Target, a Surface-adhesin protein E-like domain-containing protein from Silvimonas: MLPLLLATTLFSLDGTNQIDMDSVKRMGNVVTVRMATSGLKLDKDPRIANALSDLELDCTAHKARIVDSFYFDQGYKLVNKTPPHDSKLTPYTDDSVFALVEAKLCDVPALLPAPAPASTK
Starting design, a nanobody numbered sequentially from its first residue: EVQLVESGGGLVQPGGSLRLSCAASGRTFSDYVMAWFRQAPGQEREFVAGIGRSSGTTLYADSVRGRFTNSRDNSKNTLYLQMNSLRAEDTAVYYCAADLFGLGLLSPDENDYGYWGQGTLVTVSS

Backbone model:
Amino acid sequence: MLPLLLATTLFSLDGTNQIDMDSVKRMGNVVTVRMATSGLKLDKDPRIANALSDLELDCTAHKARIVDSFYFDQGYKLVNKTPPHDSKLTPYTDDSVFALVEAKLCDVPALLPAPAPASTK
Amino acid sequence: EVQLVESGGGLVQPGGSLRLSCAASGRTFSDYVMAWFRQAPGQEREFVAGIGRSSGTTLYADSVRGRFTNSRDNSKNTLYLQMNSLRAEDTAVYYCAADLFGLGLLSPDENDYGYWGQGTLVTVSS
Repeated sequence: MLPLLLATTLFSLDGTNQIDMDSVKRMGNVVTVRMATSGLKLDKDPRIANALSDLELDCTAHKARIVDSFYFDQGYKLVNKTPPHDSKLTPYTDDSVFALVEAKLCDVPALLPAPAPASTK
Repeated sequence: EVQLVESGGGLVQPGGSLRLSCAASGRTFSDYVMAWFRQAPGQEREFVAGIGRSSGTTLYADSVRGRFTNSRDNSKNTLYLQMNSLRAEDTAVYYCAADLFGLGLLSPDENDYGYWGQGTLVTVSS
């Protein structure tokens, strides 16, 4: 668990991805949220094991992007981040992490059942 | 964890066709969004085509739409790029890529991909 997330409410989307429920911001149809990812193993940098990613989701257009990612080693030391870039909102498939984010954060009435645990992959 | 190897590059005349393959090994191929990128000498790497975890959802760069077809065969752990009506500007090293774990984003942004092949050269010349 990243130290920055110790005092926040995490919701598990699946076995490796959790969203910080206290980071959720809503502006019209657009939702932003910070996601923590564990168990990473990337070719370009074998030190990387964990990430924090800032996600943006347009609940009406059903499009999303990763705004920025911060990459950490197994001991949660920052080892890299995405360079400044102009990411675009893009469609996502029904089986994506973004579909799970949509299900949790888009158009969720106050009376819905308690959030379901993230499904095991 | 997934290892990717491209093949099928070569020399082809303008207007010709070529089919690239990307063989995947390691972890389950069907868990990944897959994409093709290309890089011409002196240019930035650019997105060519992407395909969702199933063969049903695809995204193409405007420059290749209508000429290239991205497909996958999950039973063979193989990604394909059928390139038709080739032009000189299609000359590049073509790379196969797989998305970051668990994300499943069908994205034109190379930063959303965590696993890459070594590339295969396509030359379109008379």

Everything said here about structure and binding comes from computational prediction; none of it was measured in a laboratory.

## Trial 1: L105P and N111D

Trial 1 joined two mutations in the binder's CDR3 loop, L105P and N111D. Against the starting design, which was the first working design, predicted binding was greatly reduced, and neither mutation was kept. The binder's L105 had rested against the target's I66, T90 and F98, a largely nonpolar patch. N111 had only grazed Y71, T82, P83 and H85. With both changes made, the model gave no reliable placement for either residue, so there were no new contacts to compare. Proline is smaller than leucine and stiffens the backbone, which may have disturbed the loop, but the pair was tested together and the loss cannot be assigned to either mutation.

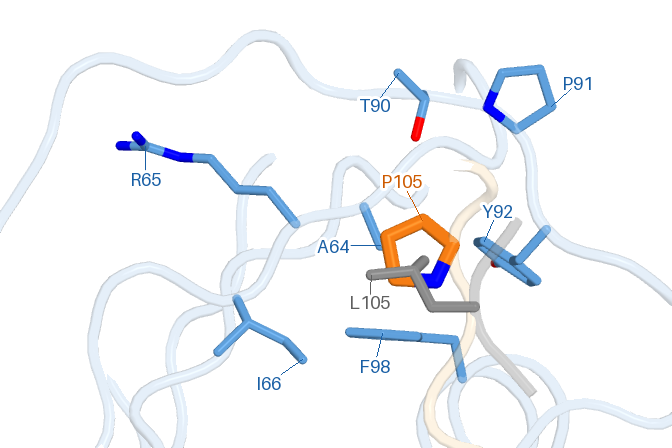
Close-up of L105P, with the old side chain in gray, the new one in orange and target residues A64, R65, I66, T90, P91, Y92 and F98 in blue. In every panel, a dashed line is a polar contact in that particular model; the discussion ignores those that don't recur across predictions.

## Trial 2: N111W

The single mutation N111W returned to position 111 in CDR3, this time placing a large aromatic side chain there. Predicted binding was improved, and W111 was carried into the working design. Where N111 had made only slight contact with the target, W111 settled firmly against P83 and H85. The binder's P108 also gained contact with the target's T90. A likely reason is that tryptophan's broad, flat surface covers a proline and a histidine far better than the small, polar asparagine could.

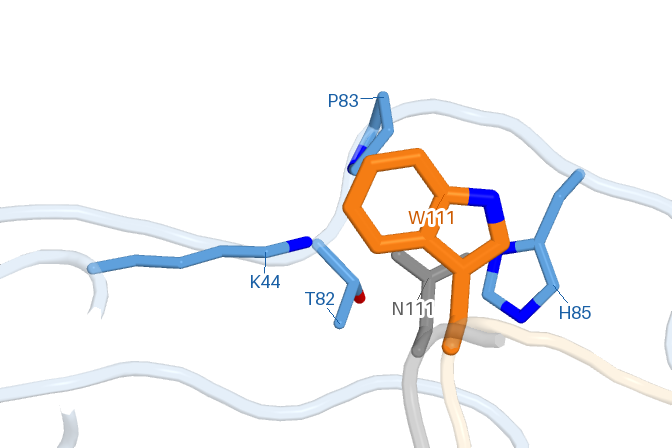
Close-up of N111W, with target residues K44, T82, P83 and H85.

## Trial 3: F101L

F101L exchanged one nonpolar CDR3 side chain for a smaller one. The mutation was predicted to be neutral, and the working design kept F101. The phenylalanine had touched the target's T37, L40, A51 and Y71, whereas the leucine kept only L40. Losing three neighbors without a predicted penalty suggests that the contact with L40, nonpolar against nonpolar, mattered most at this position.

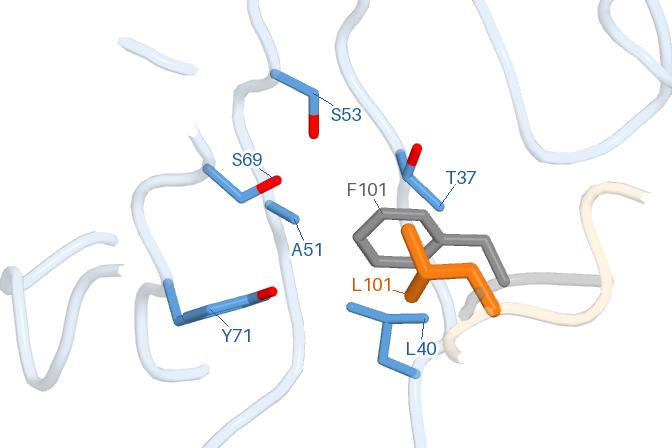
Close-up of F101L, with target residues T37, L40, A51, S53, S69 and Y71.

## Trial 4: R53E

In CDR2, R53E reversed the charge of a side chain facing the target's D95. Predicted binding was essentially unchanged, so R53 stayed in the working design. The arginine had formed a salt bridge with D95, and its side chain had also hydrogen-bonded to that residue's backbone. E53 gave up both and instead hydrogen-bonded to T93 and rested against it. Elsewhere, the binder's L103 lost its contact with M35. The new bond to T93 may have offset the loss of the attraction to D95, which an acidic side chain cannot provide.

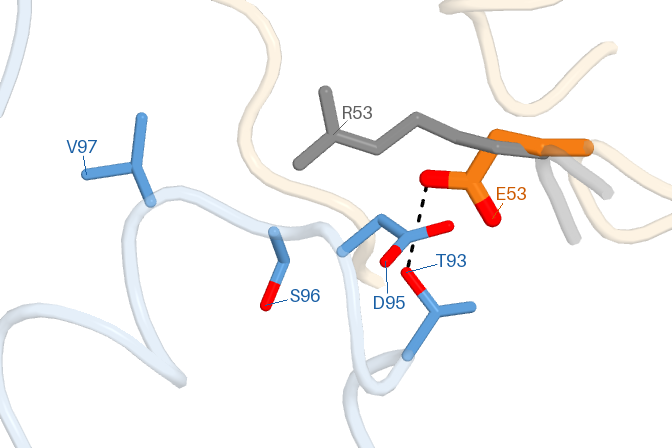
Close-up of R53E, with target residues T93, D95, S96 and V97.

## Trial 5: P108E

P108E put an acidic side chain into CDR3 in place of a proline that touched the target's T90. The change was expected to enhance affinity, and E108 joined the working design. The glutamate kept the contact with T90 and added a salt bridge with the target's K88. The binder's L59 also came to rest against T90, although L103 lost its contacts with M35 and V97. The opposite charges of E108 and K88 offer the simplest explanation for the gain, since proline has no charge with which to engage a lysine.

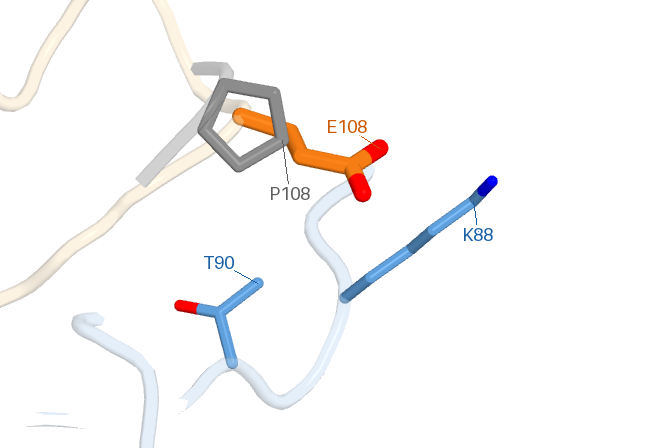
Close-up of P108E, with target residues K88 and T90.

## Trial 6: D112P

D112P introduced a proline near the end of CDR3. The mutation was predicted to be strongly deleterious, and D112 was retained. The aspartate had rested against the target's I66, a modest contact for a charged side chain. For P112 the model found no dependable position, so the contacts themselves do not explain the result. Proline's rigid ring may have been incompatible with the shape the loop needs here.

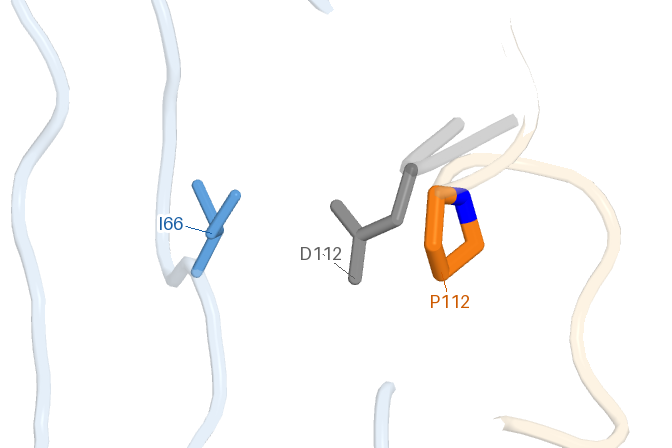
Close-up of D112P, with target residue I66.

## Trial 7: R53M

R53M replaced the CDR2 arginine with an uncharged, flexible side chain of similar length. Predicted binding was stronger, and M53 entered the working design. The salt bridge with the target's D95 disappeared, as did the hydrogen bond to its backbone, leaving M53 simply lying against D95. Other parts of the interface shifted: F101 gained A51, L103 gained M35 and V97, and W111 lost T82. The contacts at position 53 alone would not have suggested an improvement. The nonpolar contacts gained in CDR3 may account for it.

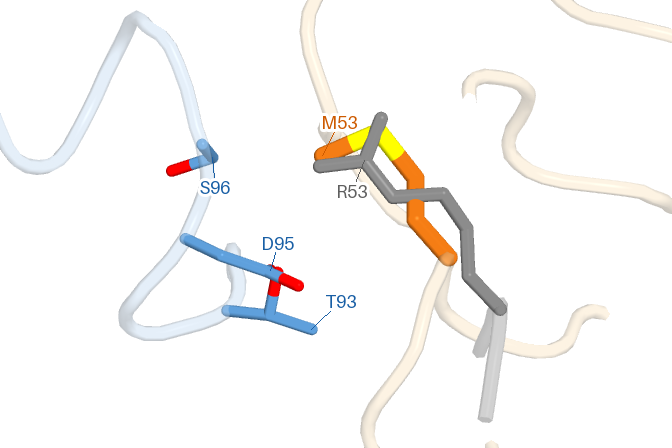
Close-up of R53M, with target residues T93, D95 and S96.

## Trial 8: G104A

G104A added a single methyl group to a glycine in the middle of CDR3. Despite its small size, the change was predicted to reduce binding severely, and G104 remained. The glycine's backbone had hydrogen-bonded with the backbone of the target's T93. In the mutant that bond was gone and A104 touched S96 instead. L103 lost its own backbone pairing with V97, L59 its contact with T90, and F101 its contact with Y71. Even a methyl group may have been too bulky for this close approach between the two chains.

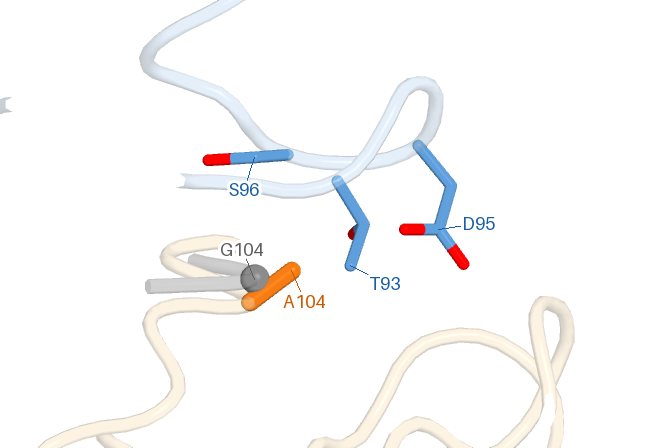
Close-up of G104A, with target residues T93, D95 and S96.

## Trial 9: F101L and Y115E

Two CDR3 mutations were combined here, F101L and Y115E. Together they were predicted to be beneficial, and both were carried forward. As in the earlier test of F101L, the leucine kept the target's L40 but gave up T37, A51 and Y71. The Y115 side chain had hydrogen-bonded to the backbone of K41 and rested against L42. E115 moved to D43, where its side chain hydrogen-bonded to the backbone, although the two acidic groups lay close together, which is normally unfavorable. The contacts do not clearly explain the gain. F101L had been neutral by itself in an earlier background, but Y115E was never tested alone, so the credit belongs to the pair.

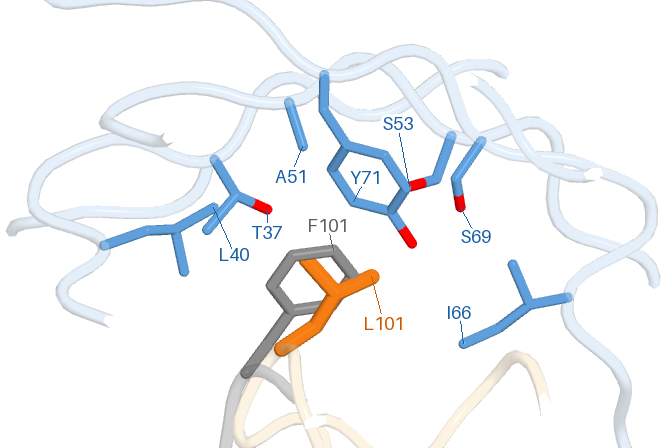
Close-up of F101L, with target residues T37, L40, A51, S53, I66, S69 and Y71.

## Trial 10: L105F

L105F enlarged the CDR3 side chain that sat against the target's A64, R65, I66 and F98. Predicted binding was greatly reduced, and L105 was kept. The phenylalanine held all four of those contacts and added T90, so the loss did not come from weaker contact at position 105 itself. Its surroundings suffered instead: S54 lost a hydrogen bond to D95, L103 lost F98, and the backbone of L106 lost its hydrogen bond to T90. The larger aromatic ring probably fitted only by pushing its neighbors out of place.

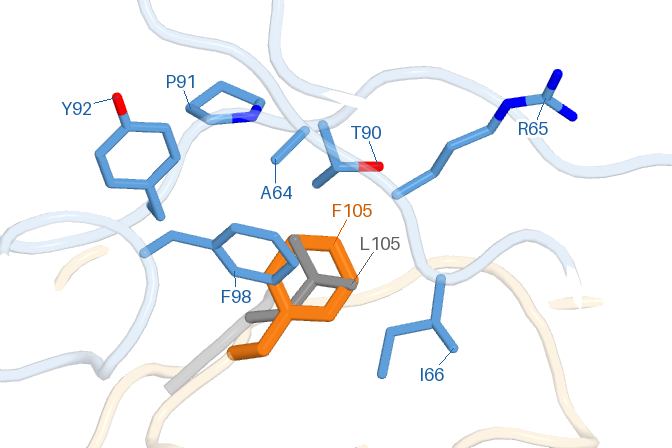
Close-up of L105F, with target residues A64, R65, I66, T90, P91, Y92 and F98.

## Trial 11: L106K

L106K exchanged a nonpolar CDR3 side chain for a long, positively charged one. It was predicted to be highly deleterious, and the working design retained L106. The leucine had rested against the target's P91, while its backbone hydrogen-bonded to T90 and paired with the backbone of P91. With lysine, only the bond to T90 survived. A charged side chain is poorly suited to lying against a nonpolar proline, which may be why the contact with P91 was lost.

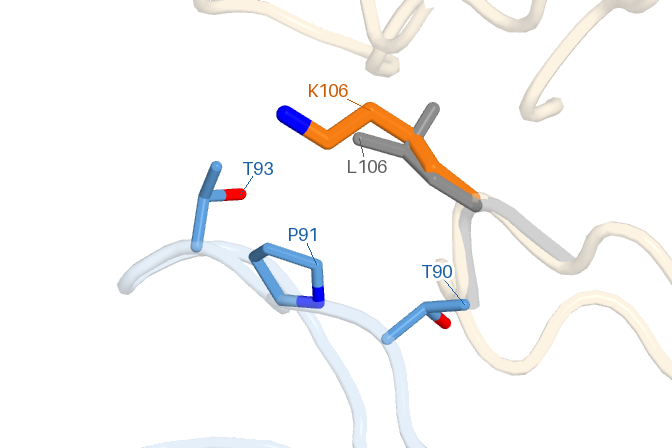
Close-up of L106K, with target residues T90, P91 and T93.

## Trial 12: L101I

L101I left the size and polarity of this CDR3 side chain unchanged and altered only its branching. Predicted binding was weaker, and L101 stayed. The leucine had touched the target's L40, and the isoleucine touched both L40 and T37. A count of neighbors would therefore have favored the mutant, and the contacts do not explain why it fared worse.

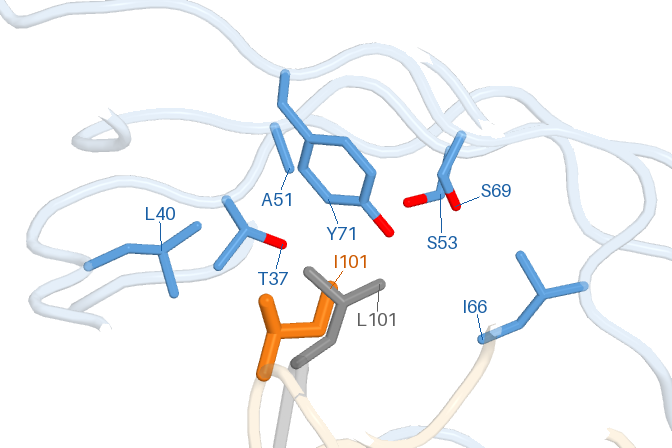
Close-up of L101I, with target residues T37, L40, A51, S53, I66, S69 and Y71.

## Trial 13: S54N

In CDR2, S54N replaced one small polar side chain with a slightly longer one. Predicted binding did not change appreciably, and S54 was retained. The serine had hydrogen-bonded to the target's D95, whereas N54 made only marginal contact with it. That bond, between two polar groups, may therefore have contributed little to the predicted affinity.

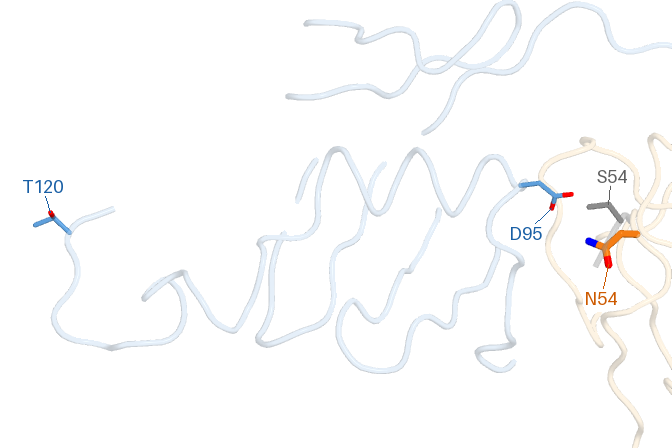
Close-up of S54N, with target residues D95 and T120.

## Trial 14: D112Y

D112Y placed a large aromatic side chain at the CDR3 position next to W111. The mutation was predicted to be neutral, and D112 was kept. Both side chains rested against the target's I66. Around them, S55 gained T93 and L106 gained Y92, while M53 lost D95 and L105 lost I66. The hydrogen bond made by D109 moved from H85 to S87. These gains and losses may roughly have cancelled.

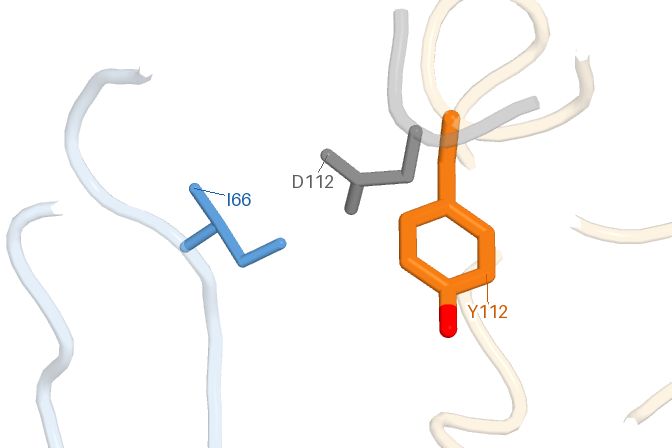
Close-up of D112Y, with target residue I66.

## Trial 15: G102D

G102D gave a CDR3 glycine an acidic side chain. Predicted binding was about the same, and G102 stayed in the working design. Before and after the change, residue 102 only skimmed the target's V97. M53 lost its contact with D95, and E115 lost its hydrogen bond to the backbone of D43, without any clear predicted cost. With so little contact at this position, the added charge probably had little to act on.

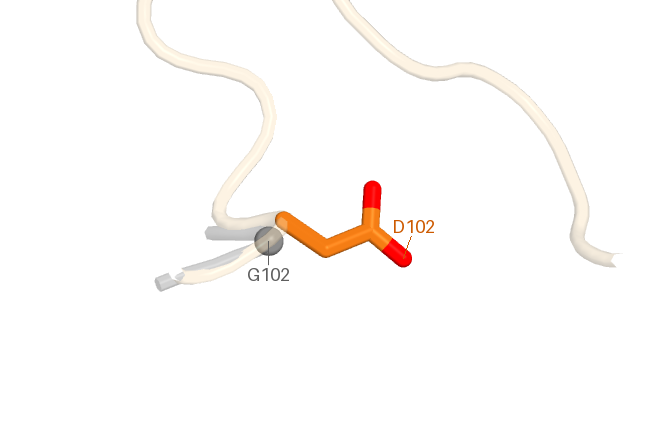
Close-up of G102D, where no target residue is close enough to be drawn.

## Trial 16: L103I and S107N

Trial 16 combined L103I and S107N, both in CDR3. The pair was expected to reduce affinity sharply, and neither mutation was adopted. L103 had rested against the target's M35, V97 and F98 and paired with V97 through the backbone. I103 kept only the side-chain contact with V97. N107 lay more fully against T90 than S107 had, but L59 lost T90, and L106 lost its backbone hydrogen bonds to T90 and P91. The poorer burial of residue 103 among nonpolar neighbors may have contributed, although the two mutations were not separated.

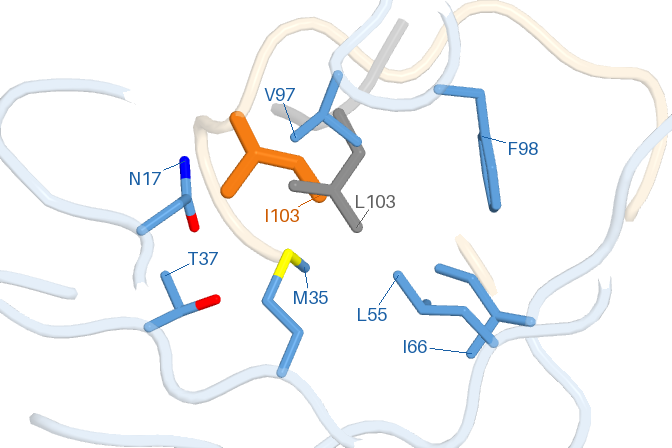
Close-up of L103I, with target residues N17, M35, T37, L55, I66, V97 and F98.

## The final design

The best design overall was the one reached in Trial 9, carrying R53M, F101L, P108E, N111W and Y115E. Its predicted binding was far stronger than that of the starting design, and its interface was modelled with confidence.

Final design: EVQLVESGGGLVQPGGSLRLSCAASGRTFSDYVMAWFRQAPGQEREFVAGIGMSSGTTLYADSVRGRFTNSRDNSKNTLYLQMNSLRAEDTAVYYCAADLLGLGLLSEDEWDYGEWGQGTLVTVSS

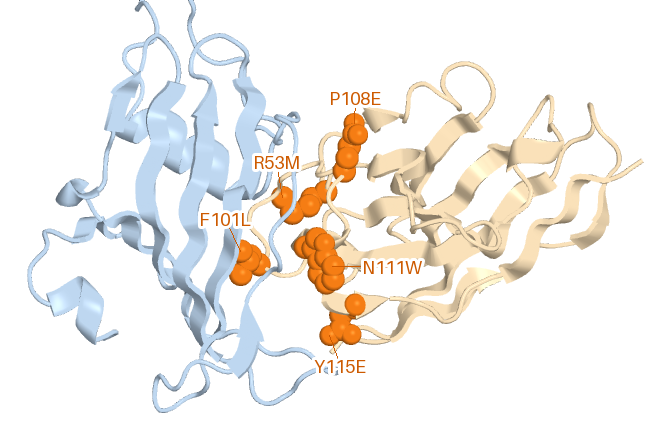
The whole final complex, with the target in pale blue, the binder in pale orange and the side chains that differ from the start shown as orange spheres.

## What this target wants from a binder

The predictions favor a CDR3 with a nonpolar core. L103 lay against M35, V97 and F98, L105 against A64, R65, I66 and F98, and L106 against P91. Leucine was the best residue tried at each, though the evidence at 103 comes only from a paired change. Phenylalanine at 105 and lysine at 106 were both strongly disfavored. At 101, leucine and phenylalanine were predicted to be equivalent in an early background, while isoleucine was worse than leucine.

Around this core, the predictions favor side chains matched to their neighbors: a broad aromatic at 111 against P83 and H85, an acid at 108 facing K88, and methionine at 53 beside D95. Glutamate at 115 was favored only together with L101, so its own value remains open.

Glycine should be kept at 104, where the chains run close together, and proline avoided at 112. Proline at 105 is also suspect, though it was tested only alongside N111D. Positions 54, 102 and 112 tolerated the other substitutions tried, which makes them less promising places to seek a large predicted gain.